Biochemist: Let's start with the two sequences. The target is a DUF5659 domain-containing protein from a marine sediment metagenome: MYKTSDTALAAFLVTQGFPLDAIDYANPRYEFIFSDGNLDVDKIKEAATNYLIGEARVDPAVYNRVLRKLTKIVRVQGRWEQ
The binder is a nanobody, numbered straight along the chain rather than by an antibody scheme: QVQLQESGGGLVMTGGSLRLSCAVSGRTSDNYYIAWFRQAPGKEREFVSGMALSTDNTYSADSVKDRFTISRDKTKNTVYLQMNSLKPEDTAVYYCAAQPIDDLMYYKSVGAYAYWGQGTQVTVSS

A model of the two together, with the target as the first chain:
Amino acid sequence: MYKTSDTALAAFLVTQGFPLDAIDYANPRYEFIFSDGNLDVDKIKEAATNYLIGEARVDPAVYNRVLRKLTKIVRVQGRWEQ
Amino acid sequence: QVQLQESGGGLVMTGGSLRLSCAVSGRTSDNYYIAWFRQAPGKEREFVSGMALSTDNTYSADSVKDRFTISRDKTKNTVYLQMNSLKPEDTAVYYCAAQPIDDLMYYKSVGAYAYWGQGTQVTVSS
Repeated sequence: MYKTSDTALAAFLVTQGFPLDAIDYANPRYEFIFSDGNLDVDKIKEAATNYLIGEARVDPAVYNRVLRKLTKIVRVQGRWEQ
Repeated sequence: QVQLQESGGGLVMTGGSLRLSCAVSGRTSDNYYIAWFRQAPGKEREFVSGMALSTDNTYSADSVKDRFTISRDKTKNTVYLQMNSLKPEDTAVYYCAAQPIDDLMYYKSVGAYAYWGQGTQVTVSS
């Protein structure tokens, strides 16, 4: 299982074909949860590292659509949880 | 637009193997997630295995990950589910489903997928 509160990183992972499993709202800050599938944790960590060190590549139109979607989902949930 | 047709179901003895096929047509890009779901009698449809066509990254449910393998043939636009060491509890109708990656949330959820095949029956006898 891989978790991150970084929405931009989560959108990158979705764009790379690591589909989102769930969003956990139980913590002070929400977390995007990615599958703990039998081979994917090491590949997810590798992809996340490439993103963080500036070596990732992505289709910008697809990435932008995913990023907007995830940002809206967490913004709406945050506003309704007051 | 995207159309899915399953094949390869049938009757097989416990311990046997079966390969399901999902013919995928009508897509214009590799930005799709393809998944297999199954529905046993009296139960809800559940996620079995899936793959992202753009990267060939795969995921399988814990109950099948050591026995089932998802794969694809790019030249035939076909996704396969190889099922080995079959058990009676694997008896179900198996469905192929598809969704664009940029519109996919909670990939194990039936409601995440807009495109479905008609299903193929797998029966595992003792």
Where does the one sit on the other?

Structural biologist: The nanobody covers a groove on the target. One side is the end of a helix, V14 to Q16, running into the loop G17, F18 and P19. The other is a helix presenting V62, R65, V66, K69, L70 and I73. D36 and N38 lie on a loop nearby, and V58 and D59 on another. So the surface is greasy in the middle, with basic R65 and K69 on one side and acidic D36 and D59 towards the edges. Structures and binding outcomes alike are computed here, not measured.

Biochemist: First step, in CDR1: N31W. The starting N31 only grazes the target's V62. Is the swap likely to strengthen binding?

Structural biologist: No, it's probably neutral, so the start stays the running best. W31 is modelled packing on V62, more contact than N31 had. One greasy contact at the rim may simply add too little to matter.

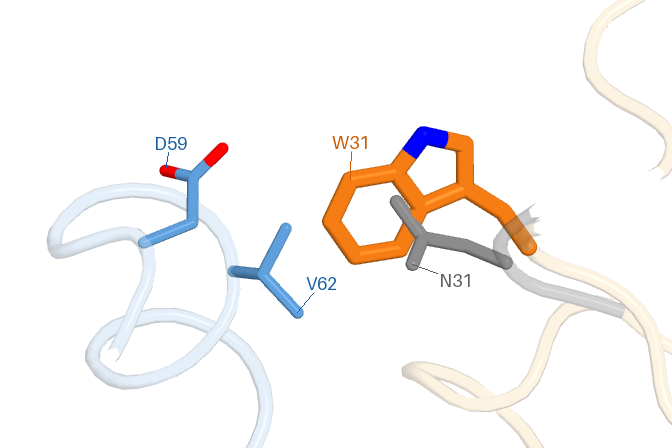
Close-up of N31W near target residues D59 and V62, with the old side chain in gray, the new one in orange and the target's residues in blue. In every panel, a dashed line is a polar contact in that particular model; the text goes by what most predictions agree on, which may be fewer bonds.

Biochemist: Next, a pair: Y33K in CDR1 and K108Q in CDR3. Y33 packs against the target's P19, while K108 lightly touches D21. I only have budget for variants that improve binding. Do these qualify?

Structural biologist: They don't; predicted binding drops sharply, and the pair is dropped. The model doesn't settle on a trustworthy position for either new side chain. Losing an aromatic ring beside P19 is a plausible cause, but the two swaps aren't separated.

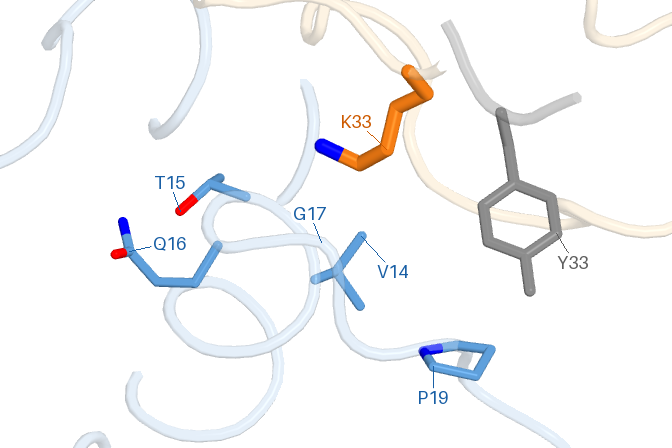
Close-up of Y33K, with target residues V14, T15, Q16, G17 and P19 drawn.

Biochemist: Now I101L in CDR3, a single swap. I101 packs on V14 and T15 of the target. Would the variant hurt the binder's grip?

Structural biologist: Yes, it's predicted to weaken binding, so I101 stays. L101 has no reliable modelled placement. Leucine is just as greasy and the same size, so the likely issue is shape: isoleucine branches closer to the backbone, which may fit better here.

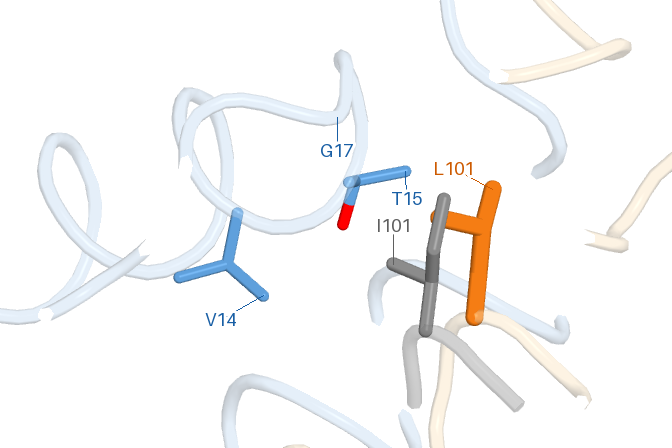
Close-up of I101L, with target residues V14, T15 and G17 drawn.

Biochemist: Two CDR3 swaps together next: M105S and Y107N. M105 packs on L70 and I73. Y107 packs on P19, L20 and D21, and its backbone hydrogen-bonds with that of L20. Is the pair likely to strengthen binding?

Structural biologist: No, it probably weakens it, and the running best is unchanged. Neither new residue is placed with confidence. Both swaps trade a large side chain for a small polar one over a greasy surface, which probably costs packing, though the shares can't be divided.

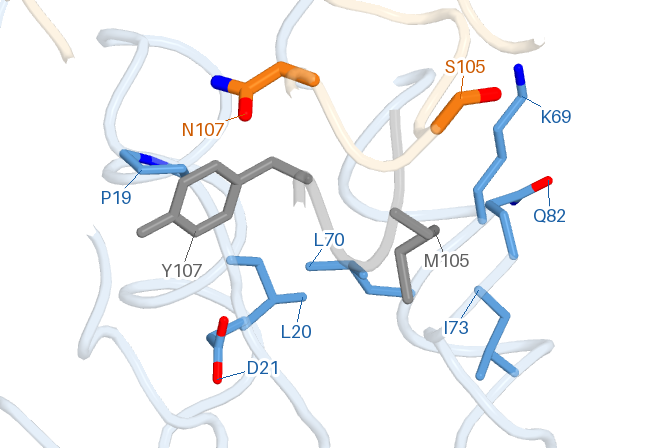
Close-up of M105S and Y107N, with target residues P19, L20, D21, K69, L70, I73 and Q82 drawn.

Biochemist: Then Y33K with Y107K. That replaces both tyrosines that pack on P19, one from CDR1 and one from CDR3. Does this one earn a place in the budget?

Structural biologist: It doesn't; predicted binding goes down, and both tyrosines stay. Again the model gives no dependable position for the new side chains. Two flexible, charged lysines probably can't replace aromatic packing on a proline, but the pair doesn't show which loss matters more.

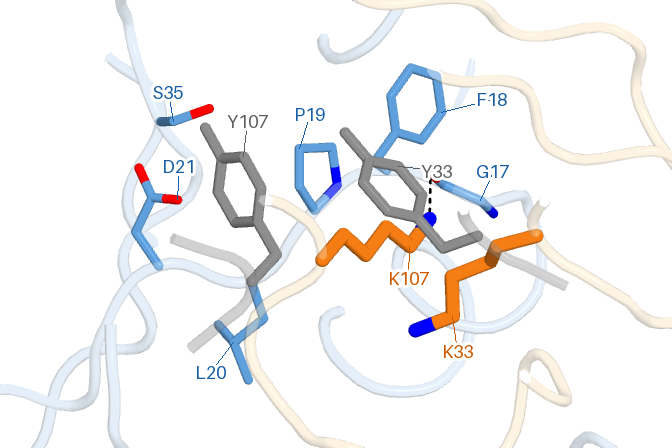
Close-up of Y33K and Y107K, with target residues G17, F18, P19, L20, D21 and S35 drawn.

Biochemist: Back to position 105, this time with M105L alone. M105 lies on L70 and I73 of the target. Would leucine hurt the grip?

Structural biologist: No, binding should hold steady, with no gain to carry forward. L105 keeps its contact with I73 and exchanges L70 for L20. One greasy side chain stands in for another, which would explain the flat result.

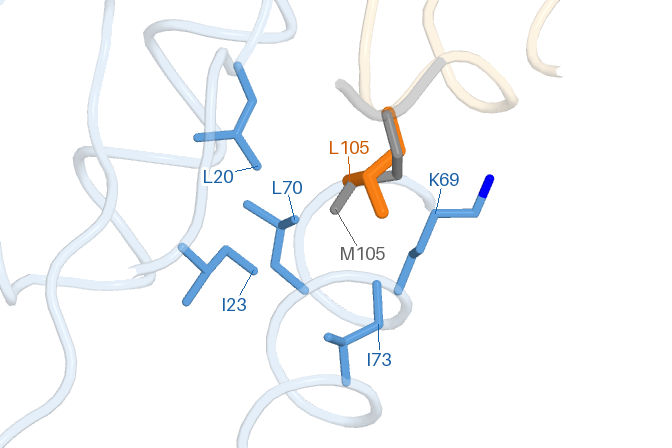
Close-up of M105L, with target residues L20, I23, K69, L70 and I73 drawn.

Biochemist: Its neighbour next: L104I, also in CDR3. L104 makes only slight contact with P19 and K69. Is the swap likely to strengthen binding?

Structural biologist: No, probably neutral, so L104 remains. I104 still brushes K69 and loses the touch on P19. Little contact was at stake, and the two side chains are equally greasy.

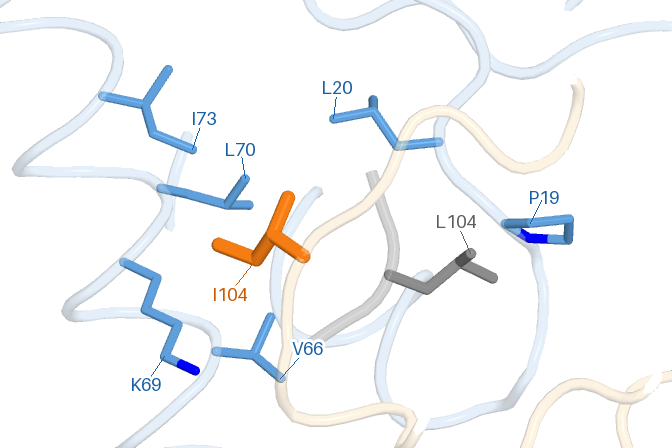
Close-up of L104I, with target residues P19, L20, V66, K69, L70 and I73 drawn.

Biochemist: A pair across two loops: A52R in CDR2 and K108Y in CDR3. A52 packs on the target's G17, and K108 just reaches D21. Would you spend budget on it?

Structural biologist: I wouldn't; the prediction is a large loss of binding, and the running best stands. Neither new side chain gets a confident placement. A52 sits right against a glycine, so a long arginine may have no room there, but K108Y could share the blame.

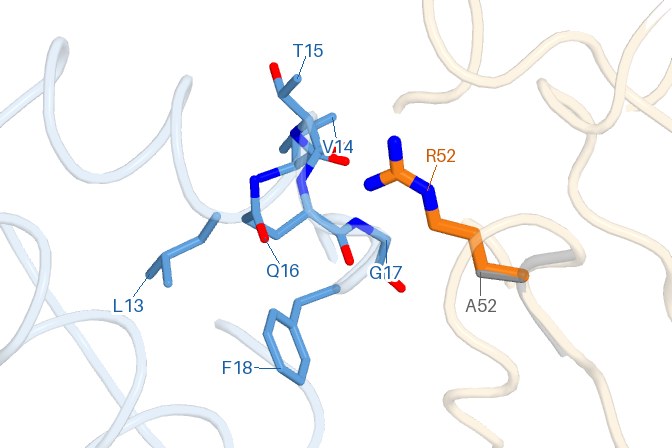
Close-up of A52R, the variant laid onto the earlier design's pose, with target residues L13, V14, T15, Q16, G17 and F18 drawn.

Biochemist: Now a charge question, D103V in CDR3. D103 forms a salt bridge with the target's K69. Would removing it hurt the grip?

Structural biologist: No, binding is expected to hold steady, and D103 stays by default. V103 barely meets K69, while the neighbouring L104 now packs on W80. That new contact may offset the lost salt bridge.

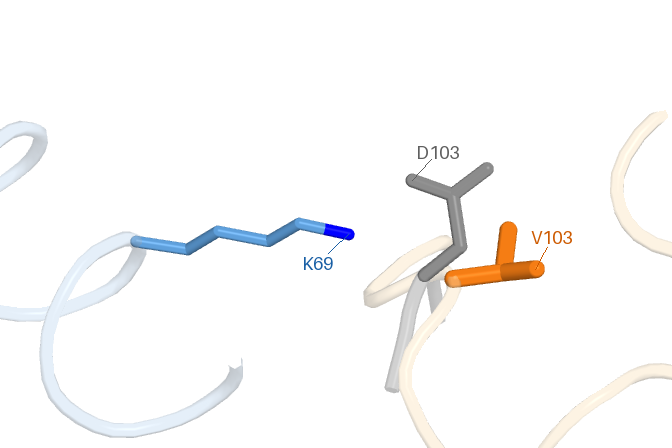
Close-up of D103V beside target residue K69.

Biochemist: Another pair: A52L in CDR2 and D103K in CDR3. A52 is the alanine against G17, and D103 has the salt bridge with K69. Likely to strengthen binding?

Structural biologist: No, it probably weakens it severely, so both original residues stay. The model commits to no position for either replacement. Leucine is bulkier than alanine beside G17, and lysine would bring a positive charge towards K69. Either could be responsible.

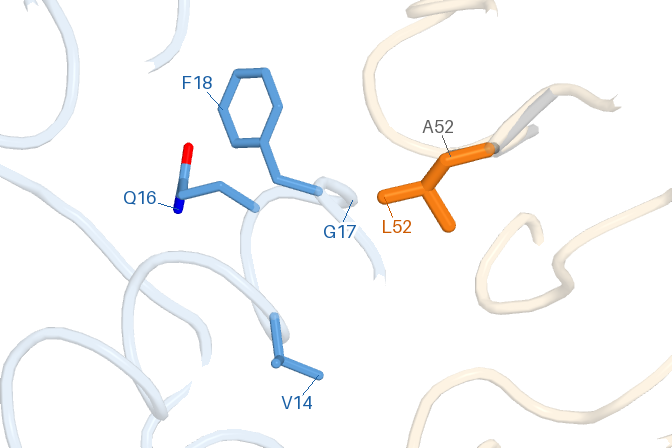
Close-up of A52L, the variant laid onto the earlier design's pose, with target residues V14, Q16, G17 and F18 drawn.

Biochemist: Staying in CDR2, N57L on its own. N57 packs on the target's F18. Does it qualify for the budget?

Structural biologist: It qualifies; predicted binding goes up, and N57L becomes part of the new running best. L57 packs on both G17 and F18. A greasy side chain probably suits F18 better than a polar asparagine does.

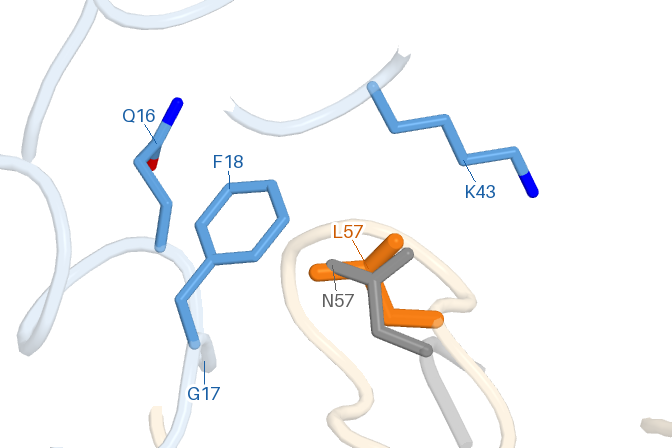
Close-up of N57L, with target residues Q16, G17, F18 and K43 drawn.

Biochemist: From that design, L57W comes with L104E in CDR3. L57 covers G17 and F18, and L104 now packs on V66, K69 and W80. Would the pair hurt the grip?

Structural biologist: Yes, it's predicted to weaken binding, so the leucines at 57 and 104 stay. W57 packs on F18, L39 and K43, and M105 picks up K69, but E104 has no lasting contact. Putting a charge where a greasy side chain packed is the likelier cost, though the tryptophan isn't cleared.

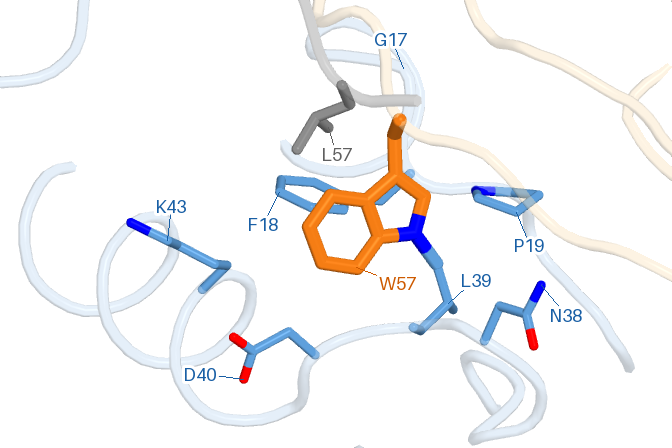
Close-up of L57W, with target residues G17, F18, P19, N38, L39, D40 and K43 drawn.

Biochemist: Next, D103N with M105G, both in CDR3. In the running best D103 only skims K69, and M105 has no stable contact. Is the pair likely to strengthen binding?

Structural biologist: No, probably neutral, and nothing carries forward. N103 still skims K69, and G105 lightly touches W80. Neither original side chain was contributing much contact in this design, so there was little to lose.

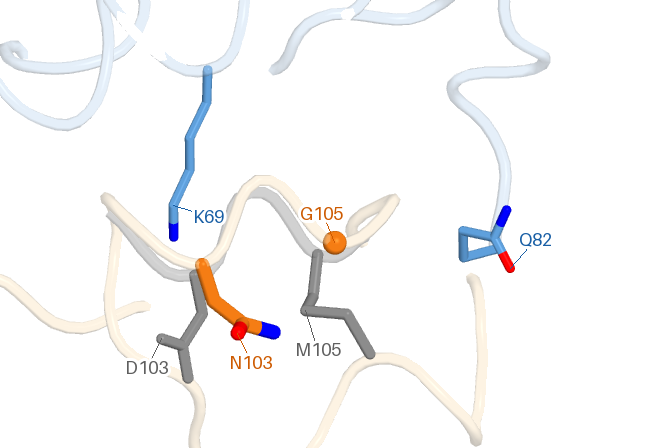
Close-up of D103N and M105G, with target residues K69 and Q82 drawn.

Biochemist: Then I101F with Y107R, again in CDR3. I101 packs on T15. Y107 packs on P19 and D36 and hydrogen-bonds to D36. Worth the budget?

Structural biologist: No; predicted binding falls a long way, and the running best is kept. Neither new residue has a confident pose. Arginine's charge could in principle suit D36, but it lacks tyrosine's ring for P19, and phenylalanine is bulkier than isoleucine. The pair can't say which hurts more.

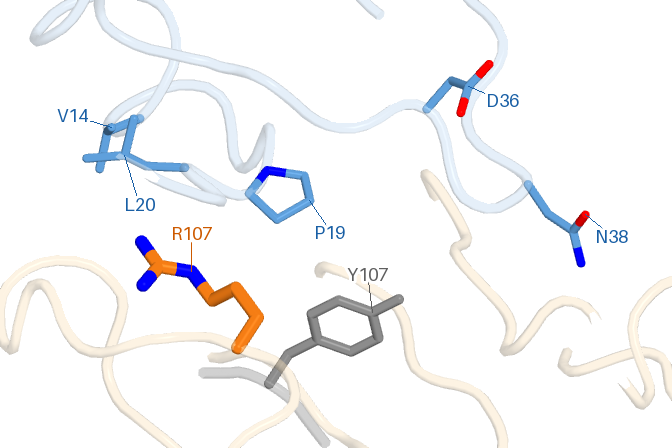
Close-up of Y107R, with target residues V14, P19, L20, D36 and N38 drawn.

Biochemist: Let's isolate position 107 with Y107L. The tyrosine has those same contacts, P19 and D36. Would leucine hurt the binder's grip?

Structural biologist: Yes, it would weaken binding, by the prediction, so Y107 stays. L107 still packs on P19 but loses D36, and Y33 loses its packing on G17. New contacts appear, with D62 and K65 hydrogen-bonding to N38 and M105 packing on I23, yet they don't make up the difference. Leucine can't supply tyrosine's hydrogen bond.

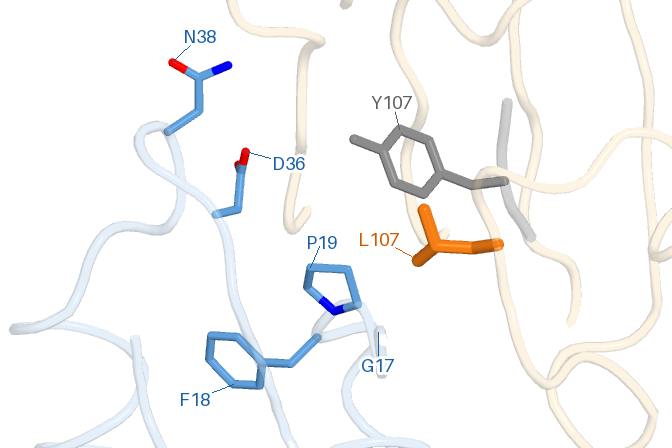
Close-up of Y107L, with target residues G17, F18, P19, D36 and N38 drawn.

Biochemist: Back to CDR1 with N31Y. In the running best, N31 hydrogen-bonds to D59 and packs on V62. Is tyrosine likely to strengthen binding?

Structural biologist: Yes, likely, and by a large margin; N31Y joins the running best. Y31 packs on T15, V58, D59 and V62, and its side chain hydrogen-bonds to the backbone of D59. Tyrosine probably works by combining a broad ring with a polar group. The earlier tryptophan was modelled on V62 alone, though in a different background.

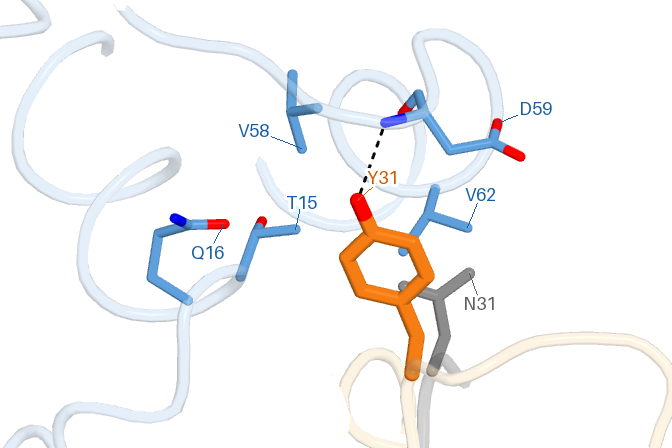
Close-up of N31Y, with target residues T15, Q16, V58, D59 and V62 drawn.

Biochemist: Now D102E with Y106G in CDR3. D102 has a salt bridge with R65 and a backbone hydrogen bond to K69, while Y106 packs on Q82. Do they qualify?

Structural biologist: They qualify; predicted binding goes up, and both swaps carry forward. E102 keeps the backbone bond, packs on R65 and now forms salt bridges with R65 and K69. G106 only grazes P19. Nearby, I101 and L104 gain V14, Y107 gains a hydrogen bond to N38, and L104 gives up V66. Glutamate's longer acidic side chain may help by reaching both basic residues, but the glycine's share is unknown.

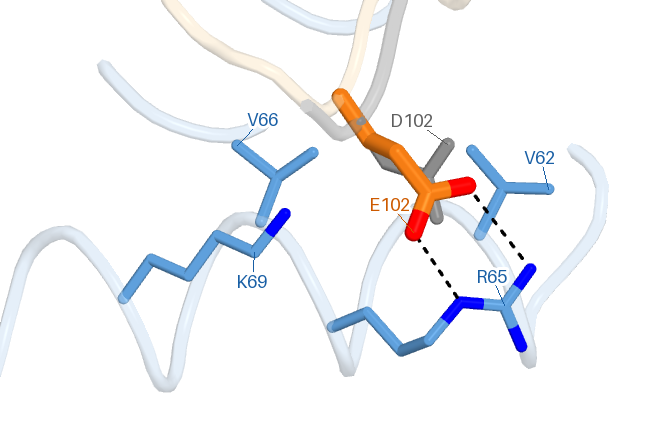
Close-up of D102E, with target residues V62, R65, V66 and K69 drawn.

Biochemist: From there, D103N with K108E. D103 still only skims K69, and K108 now has a salt bridge with the target's D36. Would the pair hurt the grip?

Structural biologist: No, binding should hold steady, so the running best keeps D103 and K108. N103 touches K69 as lightly as before, E108 places like charge near D36, and L57 gains packing on K43. On charge alone I'd expect a penalty; the contacts don't really explain why none is predicted.

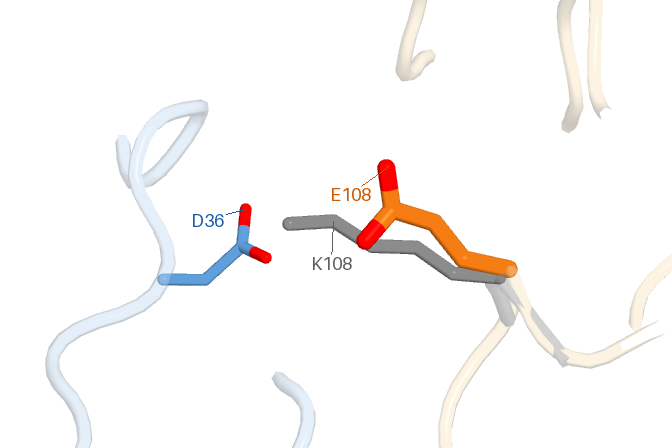
Close-up of K108E beside target residue D36.

Biochemist: So which design finishes on top?

Structural biologist: The one carrying N31Y, N57L, D102E and Y106G, predicted to bind far better than the start: QVQLQESGGGLVMTGGSLRLSCAVSGRTSDYYYIAWFRQAPGKEREFVSGMALSTDLTYSADSVKDRFTISRDKTKNTVYLQMNSLKPEDTAVYYCAAQPIEDLMGYKSVGAYAYWGQGTQVTVSS

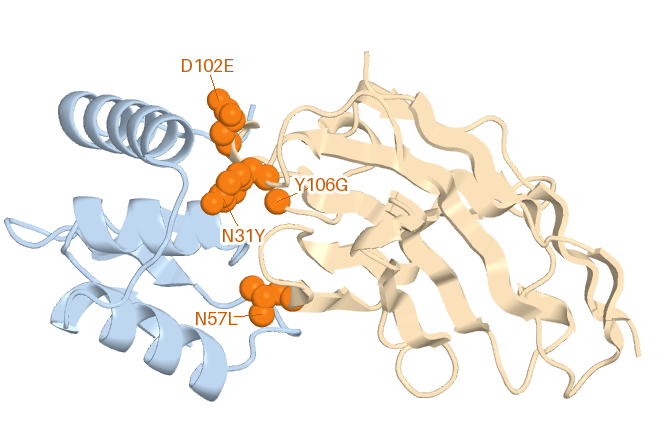
The whole final complex, with the target in pale blue, the binder in pale orange and the side chains that differ from the start as orange spheres.

Biochemist: What, then, does this target want from a binder?

Structural biologist: The predictions favor aromatic residues that can also hydrogen-bond around the groove. Tyrosine at 31 is the clearest case, spanning T15, V58, D59 and V62. At 107, tyrosine serves P19, D36 and N38; leucine alone weakened it, and asparagine, lysine and arginine all sat in losing pairs. Y33 probably belongs here too, though lysine was only tried there alongside other swaps.

Biochemist: And the greasy positions?

Structural biologist: Keep isoleucine at 101 against V14 and T15, since even leucine was predicted to be worse. Leucine at 57 suits G17 and F18 better than asparagine. At 104, leucine or isoleucine looks acceptable, while glutamate is a doubtful choice, seen only in a losing pair.

Biochemist: Where does charge belong?

Structural biologist: An acid at 102, facing R65 and K69, with glutamate looking promising although it arrived together with Y106G. Position 103 matters less: valine alone was neutral, and so were both pairs containing asparagine. Lysine there is suspect but unproven. K108 has a sensible partner in D36, yet the predictions don't show that it's essential.

Biochemist: What should I avoid?

Structural biologist: Bulk at 52, beside G17, is the main suspect: arginine and leucine each appeared in a pair with a large predicted loss, though neither was tested alone. I'd also avoid swapping the P19-facing tyrosines for lysine. Position 105 is more forgiving. Leucine was neutral there, and so was glycine when paired with D103N, so it's a poor place to look for large gains.